# Shaping a minibinder against a Streptomyces Mrr domain protein

The target is a restriction endonuclease type IV Mrr domain-containing protein from Streptomyces, possibly a single domain of it. The site is mostly helical, combining a stretch near the N-terminus with residues near the C-terminus. All structures and binding effects described here are computed predictions, not laboratory measurements.

Target sequence: MQNAMIETCSELRRDVNLLRKDVHAIKATLYEAAPGTPRPELASLMPAVDVMSWKQFEQHVAQLCRRDGCTDVVVTGGKGDLGADVIALLPDGRRLVIQCKRQAAHRAVTTADMQRFIGAARPEHHADIALYAVTCRFTKSALALAARHGITVMPRELFAAWNAGARLETLLLNTAA

Starting binder, 63 residues: SEEELLEELLEIGKENGVSEEITRKLFEEAKKAVEKKGYDEETSIKAIMRRFGGNLIKYFAKQ

Folding the sequences together gives this model.
């Protein structure tokens, strides 16, 4: 019996089990946003995020990237940079550029906010994947603009899943071009 | 083994209330997308799994 065959089957099963866990968490947070079915364990992790300063939030996002296997993770600090807060290399070598915004859950990222990020992510930072990750929501117009320009959006519900352990690579799959 | 992957993905669909028919459709869509890339078998299996995950998440978002 070849050890390589046994290891390959074990690796596939492990990867599938990770996907299963991520899908369950993401489905739960998507349905939790609907009235009547909260998932307290996922919601209980967000209060710590909600009290972070904007600088702490950027560092937290960077830590989540590192947890999920990104390398060369840099927090730009927002100062002097053109609309990007975190830059990283995904495990597959693609360049990830992230705008982060920690705000009250009822607030929304506007079209103007999204336009600034669109102008920075690929022209200035050479993003392969441009991600807008927030603790709030997006307006309908901001979402439409993001879709037209290939910007990956992560509203509060998906961020909550990421924060709770769902892997970045899974969350990026539904928006990859 | 692509067959082993499909068996596992059918279980994930079932666990989440997705019919076998829909799960197979999402799998075939992922498989077709990956076949265009020309990857070797091991890379293809991982890519199919990843793209299936995205397709499934999109399906939930529409429900």
């Amino acid at each position: 019996m070849q050890n390589a065959m046994i290891e390959t089957c074990s690796e596939l099963r492990r990867d599938v089990n990770l996907l299963r866990k991520d899908v369950h968490a993401i489905k739960a947070t998507l349905y939790e946003a609907a009235p009547g079915t909260p998932r307290p364990e996922l919601a209980s992790l967000m209060p710590a995020v909600d009290v972070m300063s904007w600088k702490q939030f950027e560092q937290h996002v960077a830590q989540l990237c590192r947890r999920d296997g990104c390398t060369d993770v840099v927090v730009t600090g927002g100062k002097g940079d053109l609309g990007a807060d975190v830059i990283a290399l995904l495990p597959d070598g693609r360049r990830l550029v992230i705008q982060c915004k920690r705000q009250a859950a009822h607030r929304a990222v506007t079209t103007a906010d999204m336009q600034r990020f669109i102008g920075a992510a690929r022209p200035e930072h050479h993003a392969d994947i441009a991600l807008y990750a927030v603790t709030c929501r997006f307006t309908k117009s901001a979402l439409a603009l993001a879709a037209r320009h290939g910007i990956t959006v992560m509203p509060r519900e998906l961020f909550a899943a990421w924060n709770a352990g769902a892997r970045l690579e899974t969350l990026l799959l539904n928006t990859a071009a | 083994s692509e067959e082993e992957l499909l068996e596992e993905l059918l279980e994930i669909g079932k666990e989440n209330g997705v019919s076998e028919e829909i799960t197979r459709k999402l799998f075939e869509e992922a498989k077709k997308a990956v076949e265009k890339k020309g990857y070797d078998e091991e890379t293809s299996i991982k890519a199919i799994m990843r793209r299936f995950g995205g397709n499934l998440i999109k399906y939930f978002a529409k429900q």

Each candidate carries a mutation in the binder and is compared with the best design so far, which changes only when a mutation is kept.

## Across the binder's three helices

What does I12L do in helix 1? The binder's isoleucine rests against target R20.

Result: The mutation is predicted to be deleterious, and the binder cannot be placed reliably. Leucine is the same size, so branching may matter here.

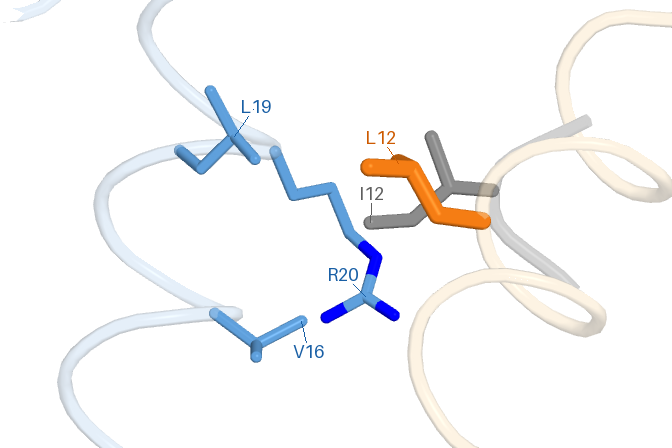
I12L near target V16, L19 and R20, with the old side chain gray, the new one orange and target residues blue. Here and below, any dashes link polar atoms that lie close in one sampled model; only those that persist from model to model count as bonds in the text.

How does I45F fare in helix 3? The binder's I45 lies against target L12.

Result: The candidate is inferior by the score, with an uncertain binding position. A rigid ring may fit this hydrophobic contact less well than isoleucine.

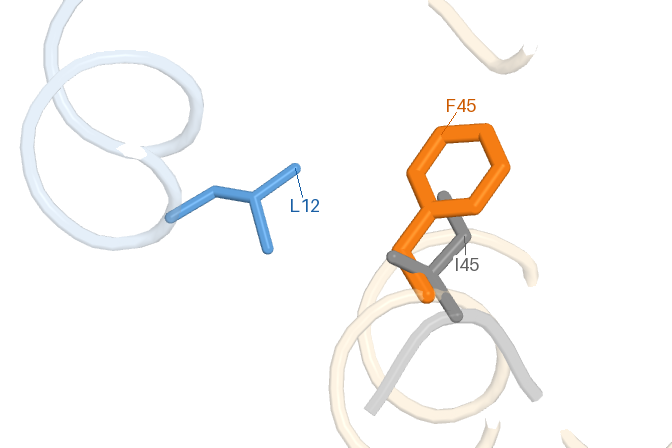
I45F beside target L12.

What follows from G54L in helix 3? The binder's glycine only grazes target L173 and N174.

Result: Leucine is predicted to weaken binding, and no dependable arrangement emerges. It may need more room than the target leaves.

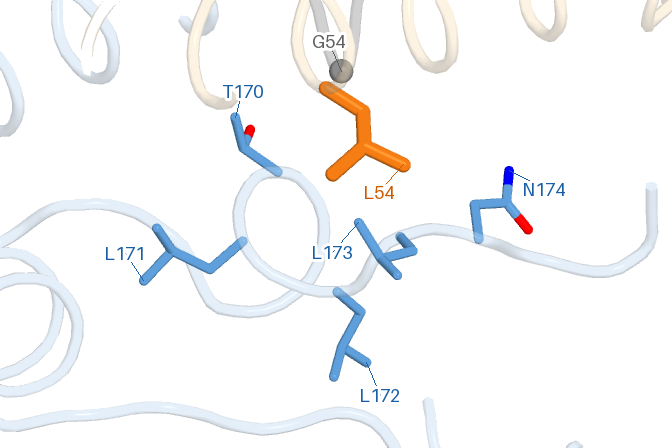
G54L with target residues T170 to N174.

What about T23S in helix 2? The binder's threonine has no consistent contact with the target.

Result: The mutation is predicted to be beneficial and is kept. Serine makes no consistent contact either, so the contacts do not explain the gain.

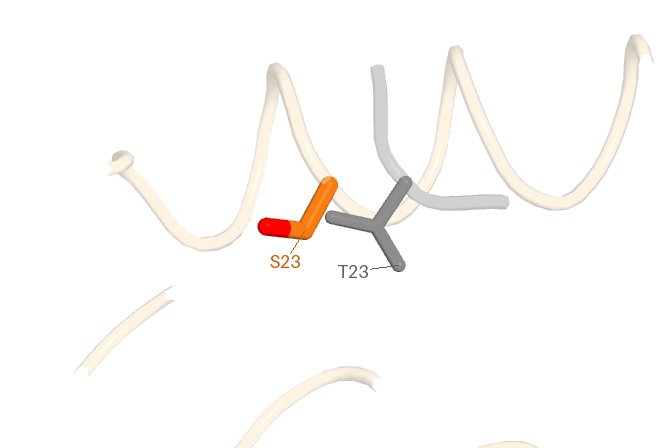
T23S, with no target residue close enough to draw.

## Along the target's N-terminal helical stretch

How does I12L behave alongside S23? The binder's I12 now touches target R20 and V23.

Result: The modelled interface deteriorates. Leucine meets target L19 and R20 but leaves V23. Binder F60 also loses target V23, and binder E15 loses a hydrogen bond to target H24. Isoleucine's shape seems to seat these helices better.

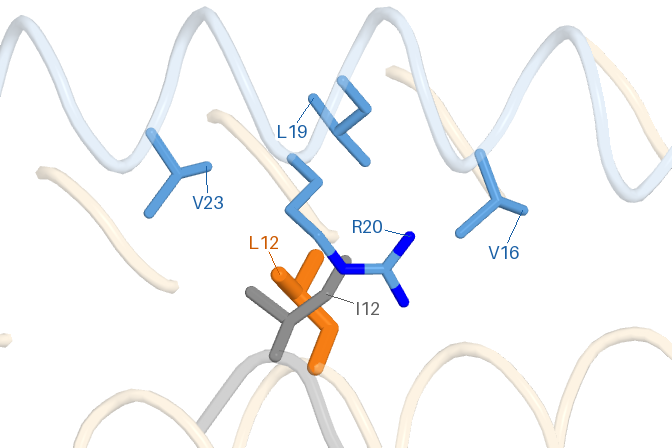
I12L among target V16, L19, R20 and V23.

What happens with F60H in helix 3? The binder's phenylalanine lies against target V23 and K27.

Result: Histidine is predicted to be severely damaging, leaving the complex poorly defined. Its smaller, polar ring probably suits valine and lysine's carbon chain less well.

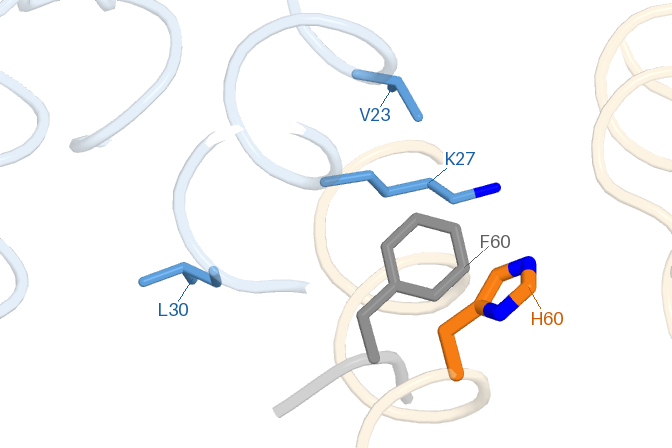
F60H near target V23, K27 and L30.

What is the effect of E8R in helix 1? The binder's glutamate forms salt bridges with target R13 and R20 and touches V16.

Result: The candidate is far inferior by the score and has no reliable placement. The charge reversal likely turns attraction to the arginines into repulsion.

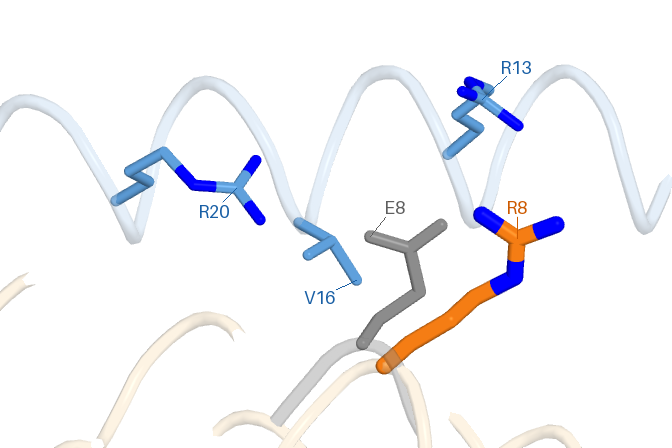
E8R overlaid on the earlier design's pose, with target R13, V16 and R20.

How does E4W fare near the start of helix 1? The binder's E4 just brushes target C9.

Result: The modelled interface improves, and W4 is carried forward. Tryptophan spreads over target L12, R13 and V16, probably burying enough nonpolar surface to offset losses elsewhere. Binder E8 leaves target V16, and binder E15 loses its packing against target R20 and its hydrogen bond to H24.

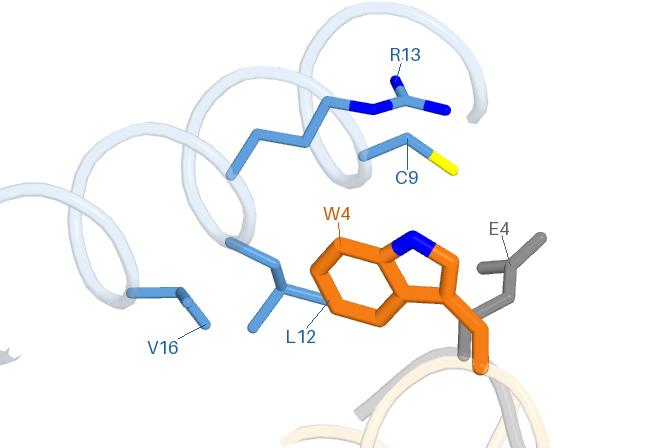
E4W with target C9, L12, R13 and V16.

What does E15G do in helix 1? The binder's E15 still forms a salt bridge with target R20.

Result: Glycine is predicted to weaken binding greatly, and the binder's position becomes uncertain. Losing the charge pair is a likely cause, and glycine may also loosen the helix.

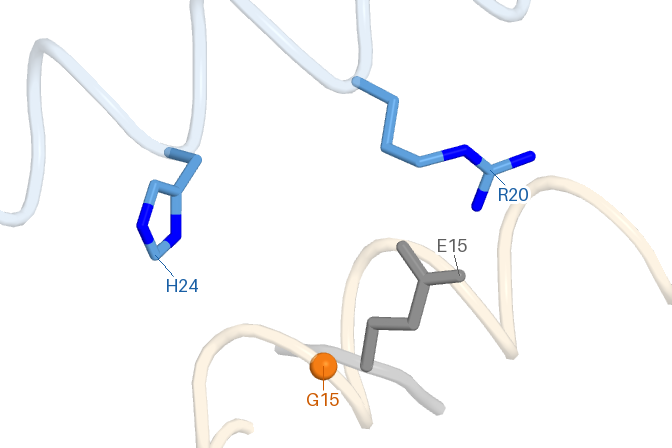
E15G near target R20 and H24.

## Helix 3 and the target's C-terminal region

What comes of R51A? The binder's arginine makes only glancing contact with target A177.

Result: The mutation is predicted to be neutral and is not kept. Alanine has no lasting target contact, suggesting that arginine contributes little at this stage.

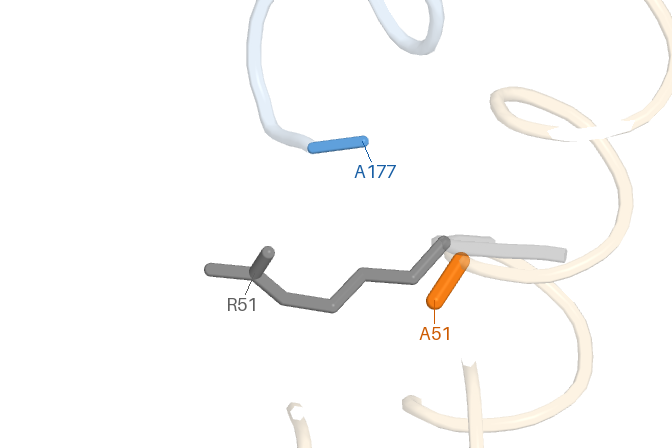
R51A beside target A177.

How does A61M fare at the end of helix 3? The binder's alanine scarcely reaches target L30.

Result: Methionine is predicted to be advantageous and is kept. It reaches target L158, although binder K46 loses a salt bridge to target E11. A long, flexible, nonpolar side chain appears to suit this hydrophobic patch.

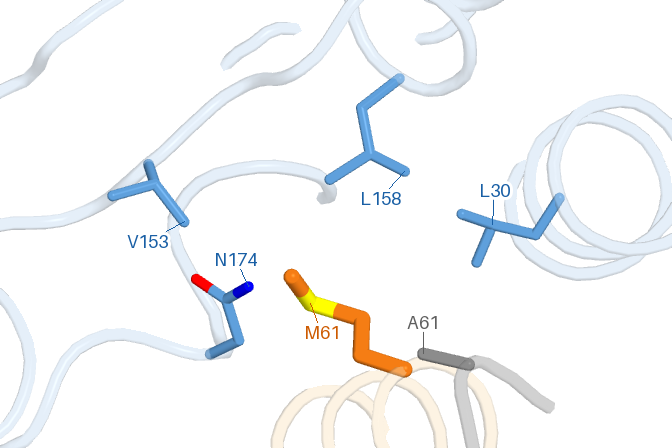
A61M with target L30, V153, L158 and N174.

What is the effect of R50G? The binder's R50 forms a salt bridge with target E169 and leans on L173.

Result: Glycine is predicted to be deleterious. It only skims target L173, and the missing salt bridge probably accounts for much of the loss.

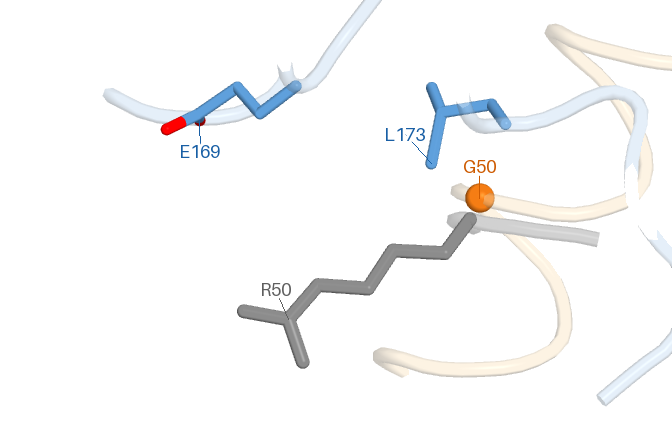
R50G near target E169 and L173.

What about G54A? The binder's G54 still sits at the edge of contact with target L173 and N174.

Result: The candidate is superior by the score, so A54 stays. Its methyl group settles against target L173. Binder I12 gains target L19, and binder R51 gains target A176. Binder R50 trades its L173 contact for proximity to the like-charged target R94, while binder K58 loses packing against target N174. Alanine probably fills a gap too small for leucine, and may steady the helix.

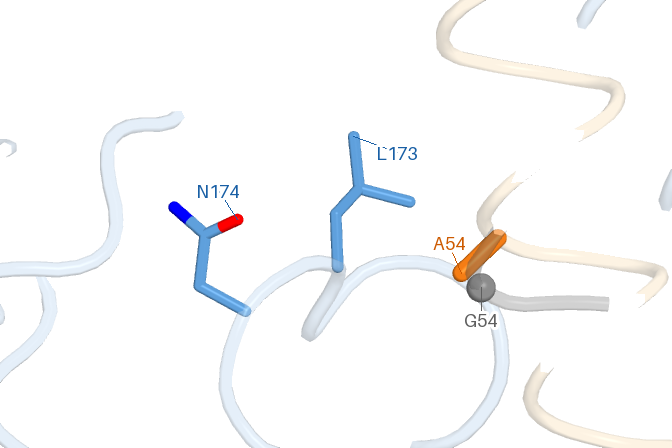
G54A beside target L173 and N174.

How does M61E behave? The binder's methionine now lies against both target L30 and L158.

Result: The modelled interface deteriorates sharply. Glutamate hardly touches either leucine, and the new contacts of binder I12 and R51 disappear. Binder R50 moves from target R94 back to L173. A charge is probably unwelcome in this nonpolar patch.

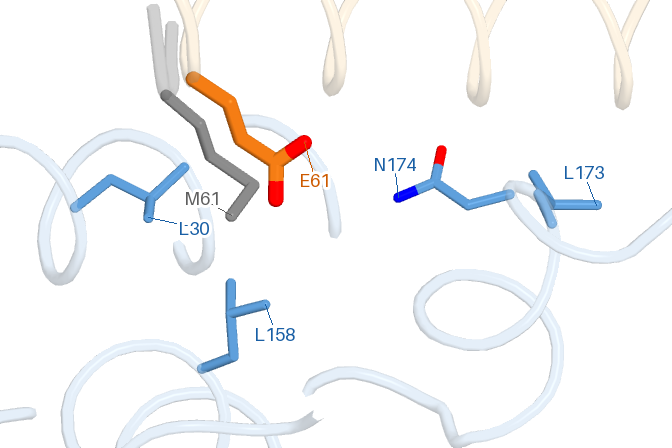
M61E with target L30, L158, L173 and N174.

## Polar contacts on helices 1 and 3

What follows from N16Y in helix 1? The binder's N16 touches target K27 and has a backbone hydrogen bond with it.

Result: Tyrosine is predicted to be highly damaging, and no trustworthy complex forms in the model. Its bulk may prevent the close approach that the hydrogen bond needs.

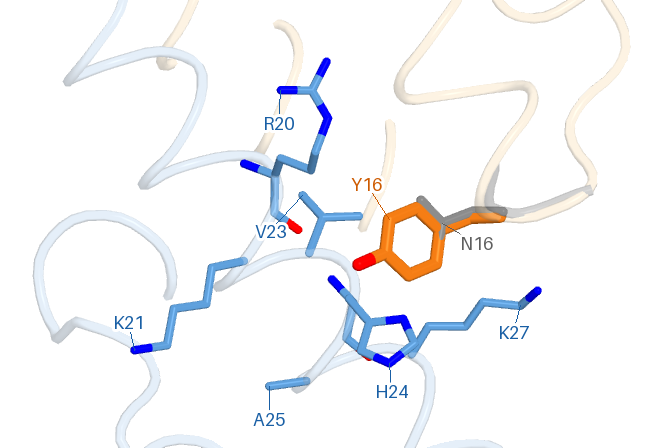
N16Y overlaid on the earlier design's pose, with target residues including V23, H24 and K27.

What does R50A do in helix 3? The binder's R50 pairs with target E169 while lying near R94.

Result: The candidate is markedly inferior by the score. Alanine touches target L173, but binder I57 and K58 lose that residue, and binder R51 loses target A176. As with glycine, the salt bridge is gone, which suggests that it outweighs any repulsion from target R94.

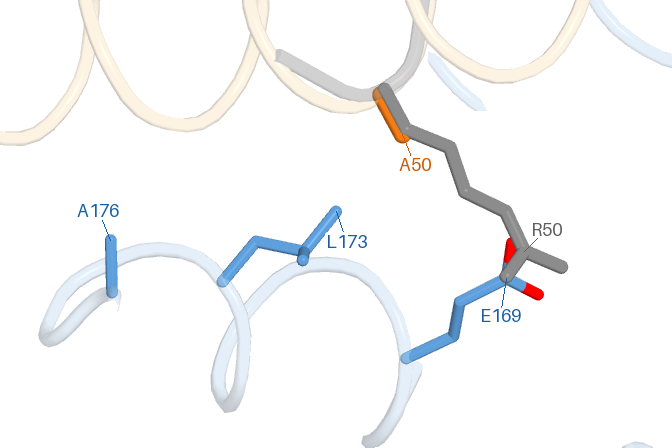
R50A near target E169, L173 and A176.

How does E15F fare in helix 1? The binder's glutamate retains its salt bridge to target R20.

Result: Phenylalanine is predicted to weaken binding substantially. The binder shifts, and the ring finds no stable partner. Binder K58 loses a hydrogen bond to target N174, and binder R50 moves away from target R94. Both replacements at position 15 remove the negative charge, the likely common cause.

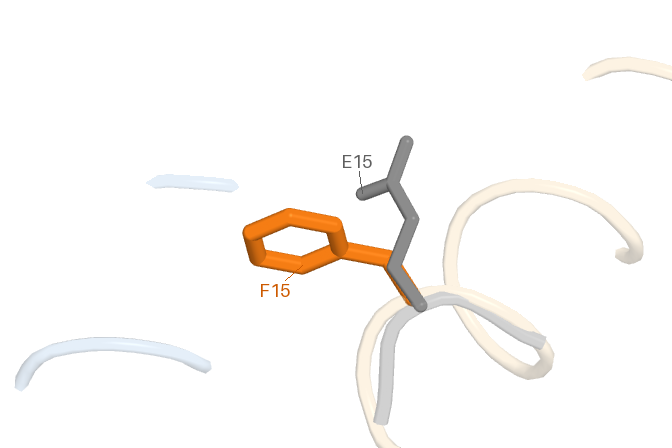
E15F with the old binder overlaid on the new pose and no target residue close enough to draw.

## What this target wants from a binder

The best design overall carries E4W/T23S/G54A/A61M. It is far superior to the start by the score, and its interface is predicted with confidence.

Final binder: SEEWLLEELLEIGKENGVSEEISRKLFEEAKKAVEKKGYDEETSIKAIMRRFGANLIKYFMKQ

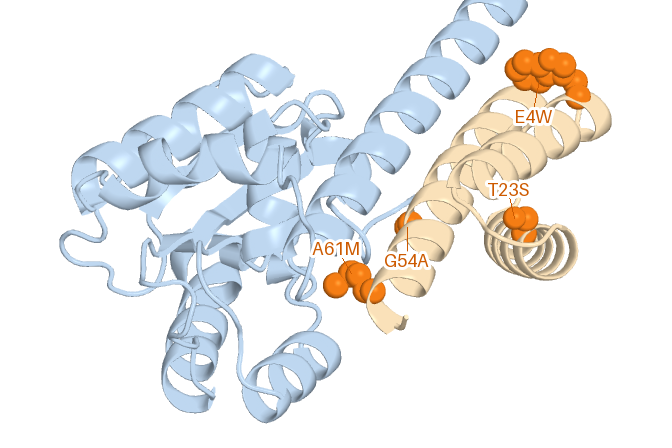
The final complex, with the target pale blue, the binder pale orange and side chains that differ from the start as orange spheres.

The predictions favor charges that complement the target: binder E8 facing target R13 and R20, binder E15 facing target R20, and binder R50 facing target E169. Binder N16 holds a backbone hydrogen bond with target K27.

They also favor nonpolar side chains matched to the available space. Binder W4 covers target L12, R13 and V16, with binder I45 also on L12. Binder I12 meets target L19, R20 and V23, and binder F60 meets target V23 and K27. The small binder A54 fits against target L173, while the longer M61 reaches target L30 and L158. Binder M49, L56 and I57 add packing but are untested, and S23 is favored for reasons the contacts leave open.

The predictions argue against removing or reversing the paired charges, adding much bulk at binder positions 16, 45 or 54, placing polar side chains at 60 or 61, and exchanging isoleucine for leucine at 12.